Changing an antibody Fv against a Veillonella NifB/NifX family protein

The target is the NifB/NifX family molybdenum-iron cluster-binding protein from Veillonella montpellierensis: MKIAVTYENGQIFQHFGKSKQWKVYEVENGRSTTSCVLDVEAEGHTARVQFLMDHHIDTVVCGGIGGPALAALKAANITVYPGHTGDADAVVEQVITGAIVADENYTPHTCHHGKN

The starting Fv, with VH and VL each numbered sequentially: VH: QVQLTESGPGLVAPSQSLSITCTVSGFSLTSDLVHWVRQPPGKGLEWLVVIWDDDGKYYNSALKSRLSISKDNSKSQVFLKMNSLQTDDTAMYYCARDVVLDYWGQGTTLTVSS VL: DIELTQSPATLSVTPGDSVSLSCRASQSVLKFLHWYQQKSHESPRLLIKYANMLMSGIPSRFSGSGSGTDFTLSINSVETEDFGMYFCQQNVSEELTFGGGTKLEIK

The predicted pose of the binder on its target:
Amino acid sequence: MKIAVTYENGQIFQHFGKSKQWKVYEVENGRSTTSCVLDVEAEGHTARVQFLMDHHIDTVVCGGIGGPALAALKAANITVYPGHTGDADAVVEQVITGAIVADENYTPHTCHHGKN
Amino acid sequence: QVQLTESGPGLVAPSQSLSITCTVSGFSLTSDLVHWVRQPPGKGLEWLVVIWDDDGKYYNSALKSRLSISKDNSKSQVFLKMNSLQTDDTAMYYCARDVVLDYWGQGTTLTVSS
Amino acid sequence: DIELTQSPATLSVTPGDSVSLSCRASQSVLKFLHWYQQKSHESPRLLIKYANMLMSGIPSRFSGSGSGTDFTLSINSVETEDFGMYFCQQNVSEELTFGGGTKLEIK
Repeated sequence: MKIAVTYENGQIFQHFGKSKQWKVYEVENGRSTTSCVLDVEAEGHTARVQFLMDHHIDTVVCGGIGGPALAALKAANITVYPGHTGDADAVVEQVITGAIVADENYTPHTCHHGKN
Repeated sequence: QVQLTESGPGLVAPSQSLSITCTVSGFSLTSDLVHWVRQPPGKGLEWLVVIWDDDGKYYNSALKSRLSISKDNSKSQVFLKMNSLQTDDTAMYYCARDVVLDYWGQGTTLTVSS
Repeated sequence: DIELTQSPATLSVTPGDSVSLSCRASQSVLKFLHWYQQKSHESPRLLIKYANMLMSGIPSRFSGSGSGTDFTLSINSVETEDFGMYFCQQNVSEELTFGGGTKLEIK
């Protein structure tokens, strides 16, 4: 299982379409085995969704995310944990252990132009 | 189970307006989006418009001046209106769900003829 | 407006043949390219989303590949139920477009 987090300086970055880095965690047997930080070179949410599909990401942890981006991730069969803040490693650990679950009632940002 | 059903007038004279309805079940218009797509007889598919759960709307730019879309969430209905009909607007009209159009209605035929 | 060009327009085959259908975009659509099947007198049916993700209930003889501007739908060992029209469609932007279609017909 692979988890990607919108990432900046150890923290979850709050704007999905503007995040400059992913932190990608490989998870086996309920444990993070490796992690790496990858740069995001393209603009907008469609490039980010393609990046996630190309890297076989199963799960995204992020802060704020717009409706089009959230809908595209769900349609790509990617589980999303939106609306998180704080230390990226700590939140990912809570997701891995089941202490945090995806919020199915999360209200996305109102932007519908492919930017968020 | 997800279902979409189109209904409309069938036959309309040139220069008149089209009004067609998509009635949905198995999902909520407050959490999903609906497209309209048409297909002239023996021809390909042409996307017309989408209405999002938050009432956001995006139109085929070539047809935007003639199209309007609205919905009634409590009735599970999406409404398409097209003005100034011509004979080349004759087509099957479909509604479809989601960003990847995973469910389609059976379509309703519109004939524009004098 | 992103134009999708499908080729060939018609593909005549014998059941059991393996075939490839092409879709080319006028500009990059990333992997936001989807394939639909339409049989005579039926609504379109989504086969493949995001270039290569097979929908539930679609036979494994169908597969998709490509990214950017060049995409392929492959059918390994065509069956009689596979004859019909095939359309590609992009949604990389707010304005969706379909290709002109490829007719798969019995030889």

All structures and binding outcomes here are computed predictions, not measurements.

Trial 1. The changes are VL F32P in CDR-L1 and VL K49N in the framework. VL F32 packs against the target's helical T46 and V49, while VL K49 hydrogen-bonds to target N77 and the backbone of A75. Given both changes, the variant is expected to fall far short of the starting design in binding. It has no reliable pose to inspect, but proline removes an aromatic face and asparagine lacks lysine's reach, so either could be responsible.

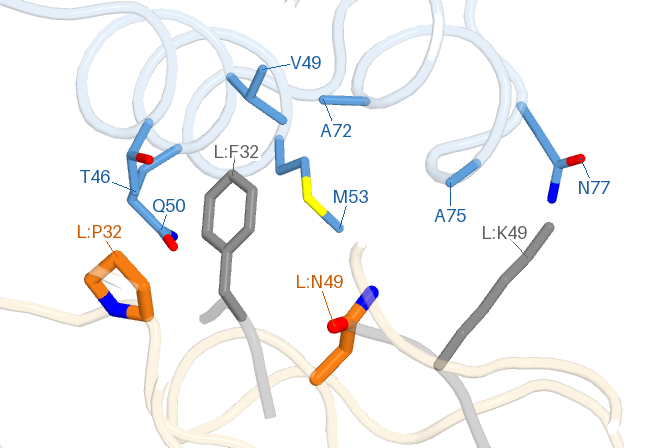
VL F32P and VL K49N near target T46, V49, A75 and N77, with old side chains gray, new ones orange and target residues blue. Here and below, any dashes link polar atoms that lie close in one sampled model; only those that persist from model to model count as bonds in the text.

Trial 2. Still from the starting design, the changes are VL N52S in CDR-L2 and VL S93G in CDR-L3. Neither original residue touches the target consistently. With this pair, predicted binding weakens sharply, and the Fv cannot be placed with confidence. The contacts don't explain it, although glycine might loosen the loop next to VL V92, which rests on target T46.

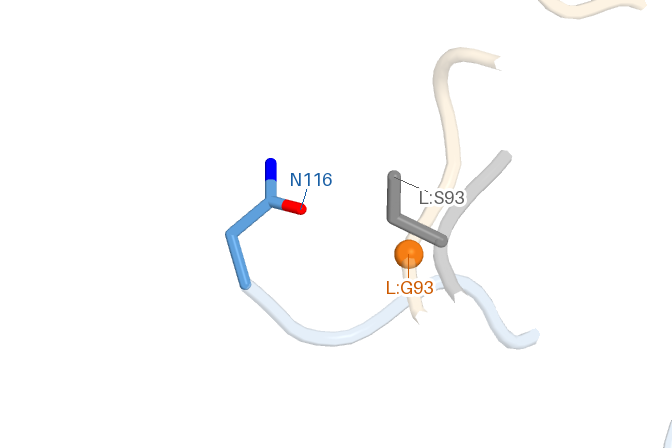
VL S93G, shown with target N116.

Trial 3. Next come VH Y58P in CDR-H2 and VL F32Y. VH Y58 packs on H112 in the target's C-terminal tail and hydrogen-bonds to its backbone, and VL F32 covers target T46 and V49. With these introduced, predicted affinity falls. Proline makes no steady contact. The new tyrosine packs on T46 and hydrogen-bonds to its backbone, but loses V49. VH W52 also leaves target H112, VL V92 leaves T46, and VL S67 loses its hydrogen bond to Q50. The added bond apparently cannot pay for these losses.

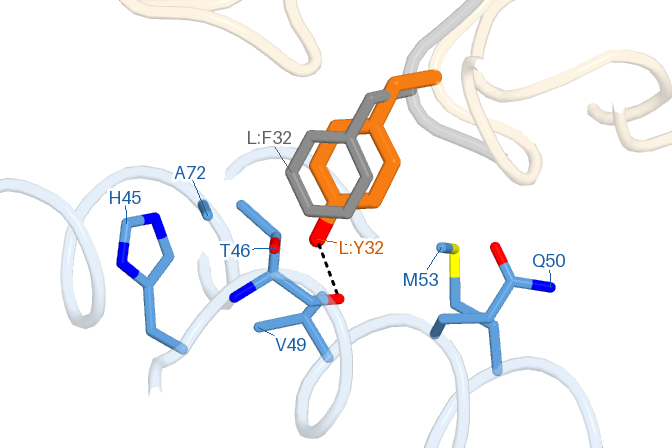
VL F32Y beside target T46, V49 and Q50.

Trial 4. This pairs VH Y58Q with VL F32Y, replacing the same rings on target H112 and on T46 and V49. The variant seems, by prediction, to bind far less strongly than the best design so far. No dependable pose emerges. Compared with trial 3, only VH 58 differs, so glutamine appears even less suitable there than proline alongside VL Y32.

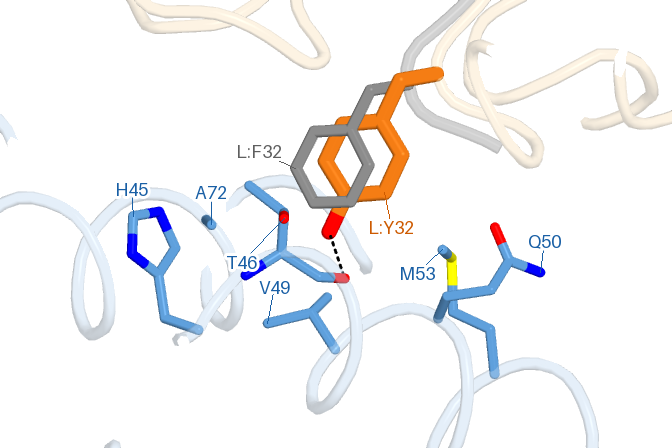
VL F32Y with target H45, T46, V49 and M53.

Trial 5. VL F32Y now comes with VL M53I in CDR-L2. The phenylalanine sits on target T46 and V49, and the methionine lies against A76 and N77, where a target helix gives way to a loop. The computed change in binding is a large decrease, with the pose uncertain. Branched isoleucine may fit less easily than flexible methionine, but the tyrosine is a suspect too.

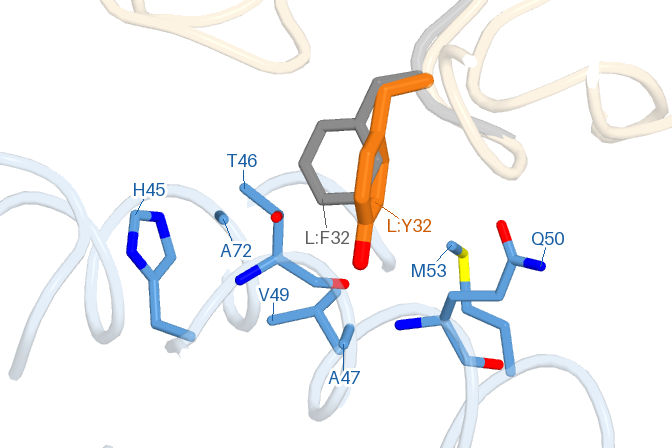
VL F32Y near target T46 and V49, with the variant overlaid on the earlier design's pose.

Trial 6. VH Y58P and VL K49T replace the tyrosine on target H112 and the lysine reaching A75 and N77. At a quick look, the pair seems to hurt predicted binding badly, and there is no trustworthy pose. Threonine is probably too short to supply lysine's hydrogen bonds, though its effect can't be separated from the proline's.

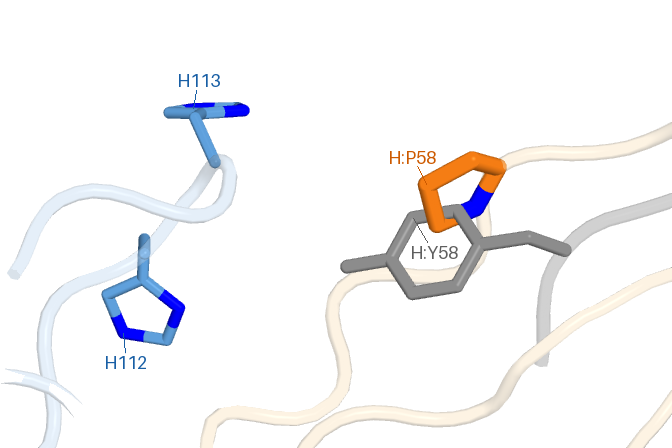
VH Y58P beside target H112 and H113.

Trial 7. Both changes are in CDR-L2: VL N52S, at a position with no steady contact, and VL M53F, at the methionine touching target A76 and N77. Given these, the variant is expected to bind far more weakly than the best design so far. Its placement is unresolved. A rigid ring may be awkward where a flexible chain lay along the helix end.

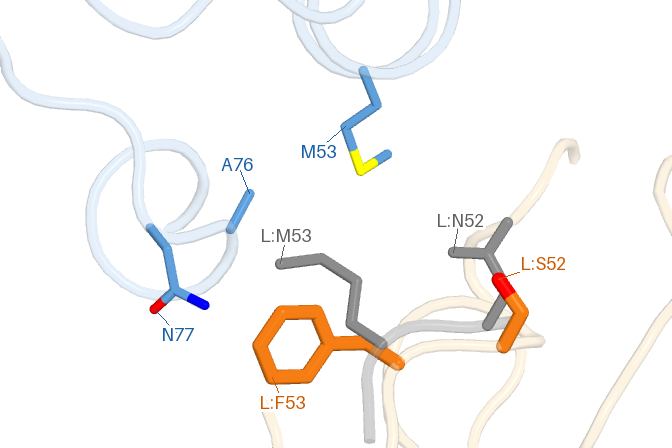
VL M53F and VL N52S, with target M53, A76 and N77.

Trial 8. VH Y58F removes the hydroxyl from the ring that packs on and hydrogen-bonds to target H112, and VL N52S again replaces a residue without steady contact. With these, predicted binding improves, and both carry forward into a new best design so far. Phenylalanine keeps the packing without the hydrogen bond, so that bond looks dispensable. The serine makes no steady contact, and the contacts don't explain the gain. Since VL N52S is tolerated here, suspicion in trials 2 and 7 shifts toward its partners.

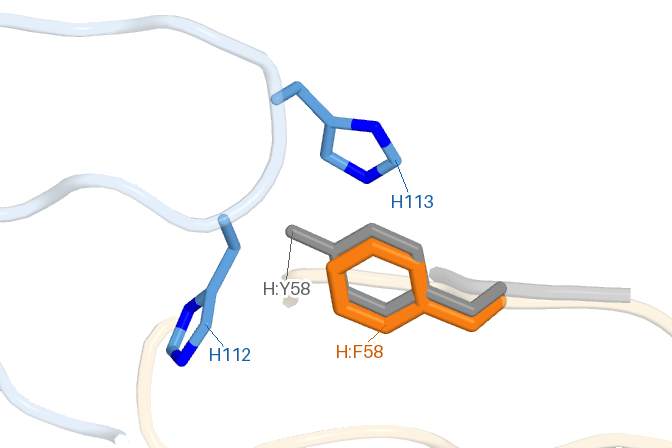
VH Y58F next to target H112 and H113.

Trial 9. The changes are VH G56V in CDR-H2 and VL Y50V in CDR-L2. The glycine has no steady contact, while the tyrosine packs on the target's M53, A75 and A76 and hydrogen-bonds to the A72 backbone. With both introduced, predicted affinity falls steeply and no convincing pose remains. Valine can neither span that hydrophobic patch nor offer a hydroxyl, which is a plausible cause, though replacing glycine could also strain CDR-H2.

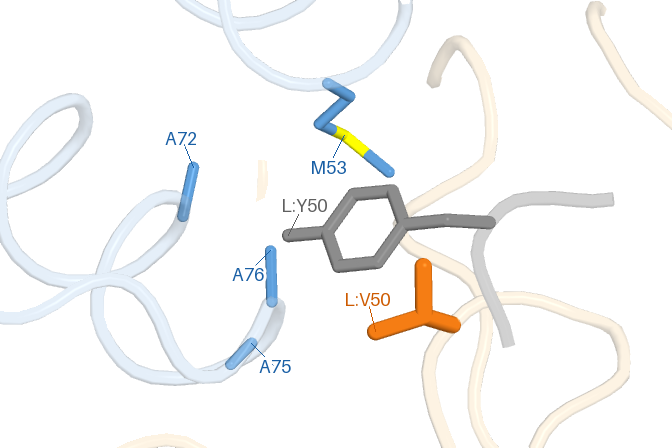
VL Y50V facing target M53, A72, A75 and A76.

Trial 10. VL F32Y is paired with VL M53S. In the current design the phenylalanine contacts target T46 and V49, and the methionine contacts A76. This variant appears in the prediction to bind much less strongly than the best design so far, with no settled pose. Serine would give up hydrophobic cover on A76. Every variant containing VL F32Y has fared worse, suggesting that the hydroxyl suits this spot poorly, though it is never tested alone.

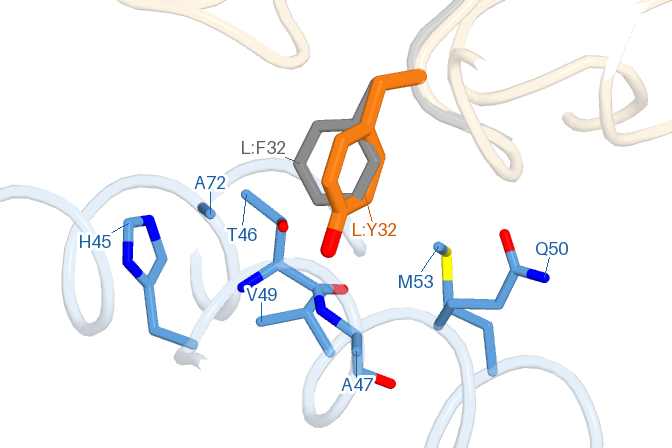
VL F32Y near target T46, V49 and Q50, superimposed on the earlier design's pose.

Trial 11. VH F58I replaces the ring on target H112, and VL L30T replaces a CDR-L1 leucine packed against target T46 and Q50. The predicted effect on binding is a large decrease, and the Fv has no reliable placement. Threonine is shorter and more polar than leucine, so it may cover the helix poorly. The isoleucine could contribute as well.

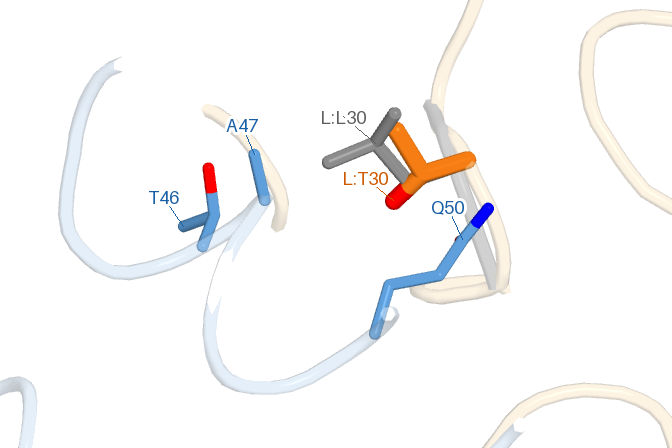
VL L30T with target T46, A47 and Q50, overlaid on the earlier design's pose.

Trial 12. VH D54A and VH F58D both alter CDR-H2, where the aspartate hydrogen-bonds to target H112 and the phenylalanine packs on it. On a quick read, the pair seems to help predicted binding, and both changes join the best design so far. VH A54 packs on target K115 and N116, and VH D58 forms a salt bridge with K115, while VH W52 loses target A71. Moving the negative charge may suit the tail's lysine, but neither change can take sole credit.

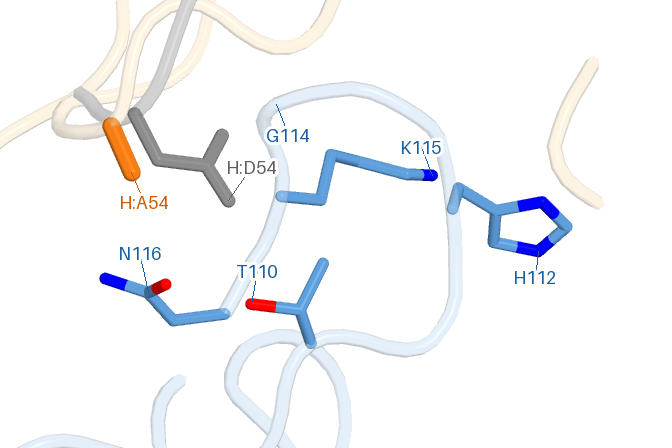
VH D54A with target H112, K115 and N116.

Trial 13. Also in CDR-H2 are VH W52Y and VH G56N. The tryptophan packs on target P68 and K115, and the glycine only grazes G114 and K115. Given these changes, the variant is expected to fall short of the best design so far in binding. Tyrosine keeps P68 but loses K115, and asparagine makes no steady contact. The smaller ring may cover too little, or the loop may prefer glycine's backbone freedom.

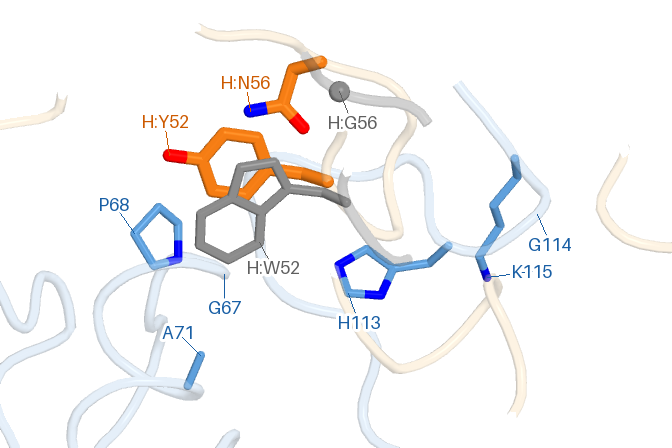
VH W52Y and VH G56N near target P68, G114 and K115.

Trial 14. VL V92S and VL L96F are both in CDR-L3. The valine packs on target T46, and the leucine has no steady contact. With this pair, predicted binding holds about steady, and neither change is kept. Serine just brushes T46, and phenylalanine makes no lasting contact. The valine's packing may be a minor contribution, unless the two changes offset each other.

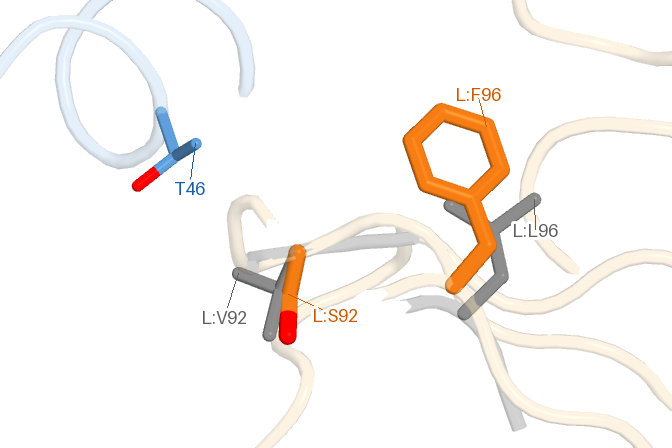
VL V92S and VL L96F, shown with target T46.

Trial 15. VH G56E replaces the glycine skimming target G114 and K115, and VL K49T replaces the lysine hydrogen-bonded to N77 and the A75 backbone. With these introduced, predicted affinity drops sharply, leaving no credible pose. A glutamate near target K115 sounds attractive, but any benefit is apparently outweighed by shortening VL K49, giving up the glycine, or both.

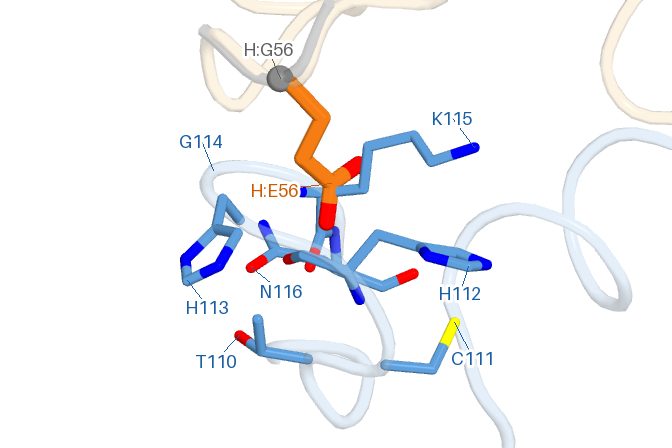
VH G56E beside target H112, G114 and K115, with the variant laid over the earlier design's pose.

Trial 16. VH D58N neutralizes the aspartate salt-bridged to target K115, and VL L96P replaces the CDR-L3 leucine that has no steady contact. The variant seems, as modelled, to bind more strongly than the best design so far, and both changes carry forward. Neither new residue touches the target consistently, but the pose shifts: VH L33 in CDR-H1 now packs on target P68, and VL K49 loses its bond to N77. The gain may come from reseating the Fv, perhaps through proline reshaping CDR-L3. The salt bridge looks dispensable.

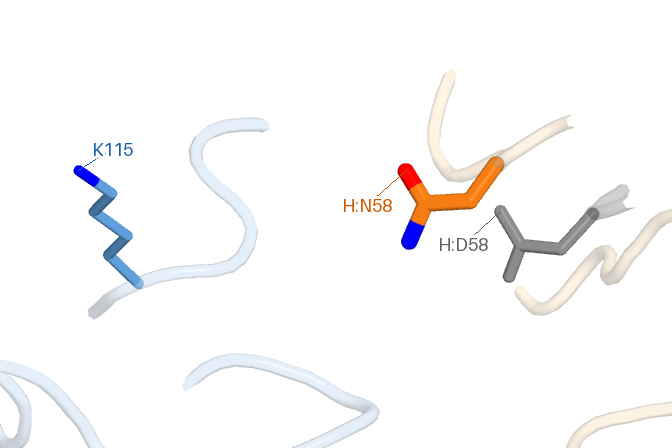
VH D58N, shown with target K115.

Trial 17. VH V100F enlarges a CDR-H3 valine packed on target A75, and VL L30N replaces the leucine on T46 and Q50. The computed change in binding is a large decrease, so neither is kept. Phenylalanine still packs on A75, while asparagine keeps Q50 but loses T46. VL F32 picks up target Q50, and VL V92 trades its packing on T46 for a backbone hydrogen bond. Lost hydrophobic cover on T46 is a plausible cause, consistent with trial 11, though the bulkier ring may matter too.

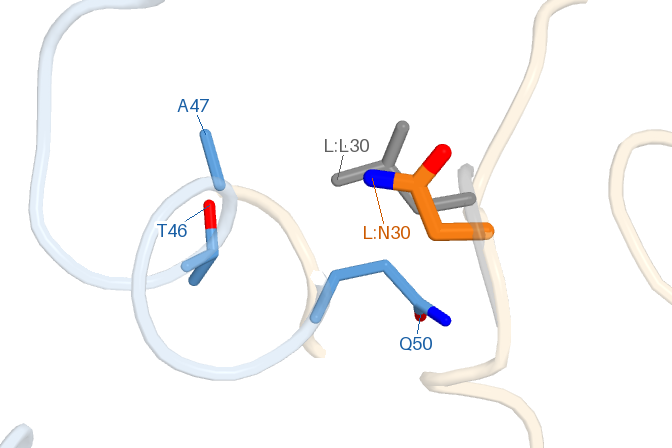
VL L30N beside target T46, A47 and Q50.

The best design overall comes from trial 16 and carries VH D54A, VH Y58N, VL N52S and VL L96P. It has a confidently modelled interface and is predicted to bind far better than the start: VH: QVQLTESGPGLVAPSQSLSITCTVSGFSLTSDLVHWVRQPPGKGLEWLVVIWDADGKNYNSALKSRLSISKDNSKSQVFLKMNSLQTDDTAMYYCARDVVLDYWGQGTTLTVSS VL: DIELTQSPATLSVTPGDSVSLSCRASQSVLKFLHWYQQKSHESPRLLIKYASMLMSGIPSRFSGSGSGTDFTLSINSVETEDFGMYFCQQNVSEEPTFGGGTKLEIK

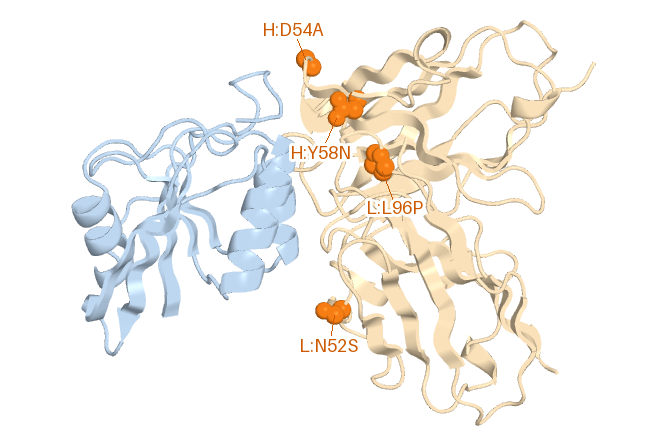
The whole final complex, with the target pale blue, the binder pale orange and side chains that differ from the start as orange spheres.

The predictions favor hydrophobic cover on the target's helices, supported by hydrogen bonds. Target T46, V49 and Q50 suit leucine at VL 30 and phenylalanine at VL 32, with the VL K31 backbone bonding to Q50. The patch of target M53, A72, A75 and A76 suits tyrosine at VL 50, flanked by long, flexible VL K49 and VL M53. VH L33 and VH W52 cover target P68, VH V99 and VH V100 meet A71 and A75, and VH D53 touches H109.

The predictions favor avoiding polar residues at VL 30, tyrosine or proline at VL 32, shorter side chains at VL 49 and VL 50, and replacement of VL M53 or VH G56. Every change comes in a pair, so these cautions are inferences. The room for improvement appears to lie at VH 54, VH 58, VL 52 and VL 96, none of which steadily contacts the target in the final design. Contacts with target H112 and K115 look negotiable, provided the helices stay covered.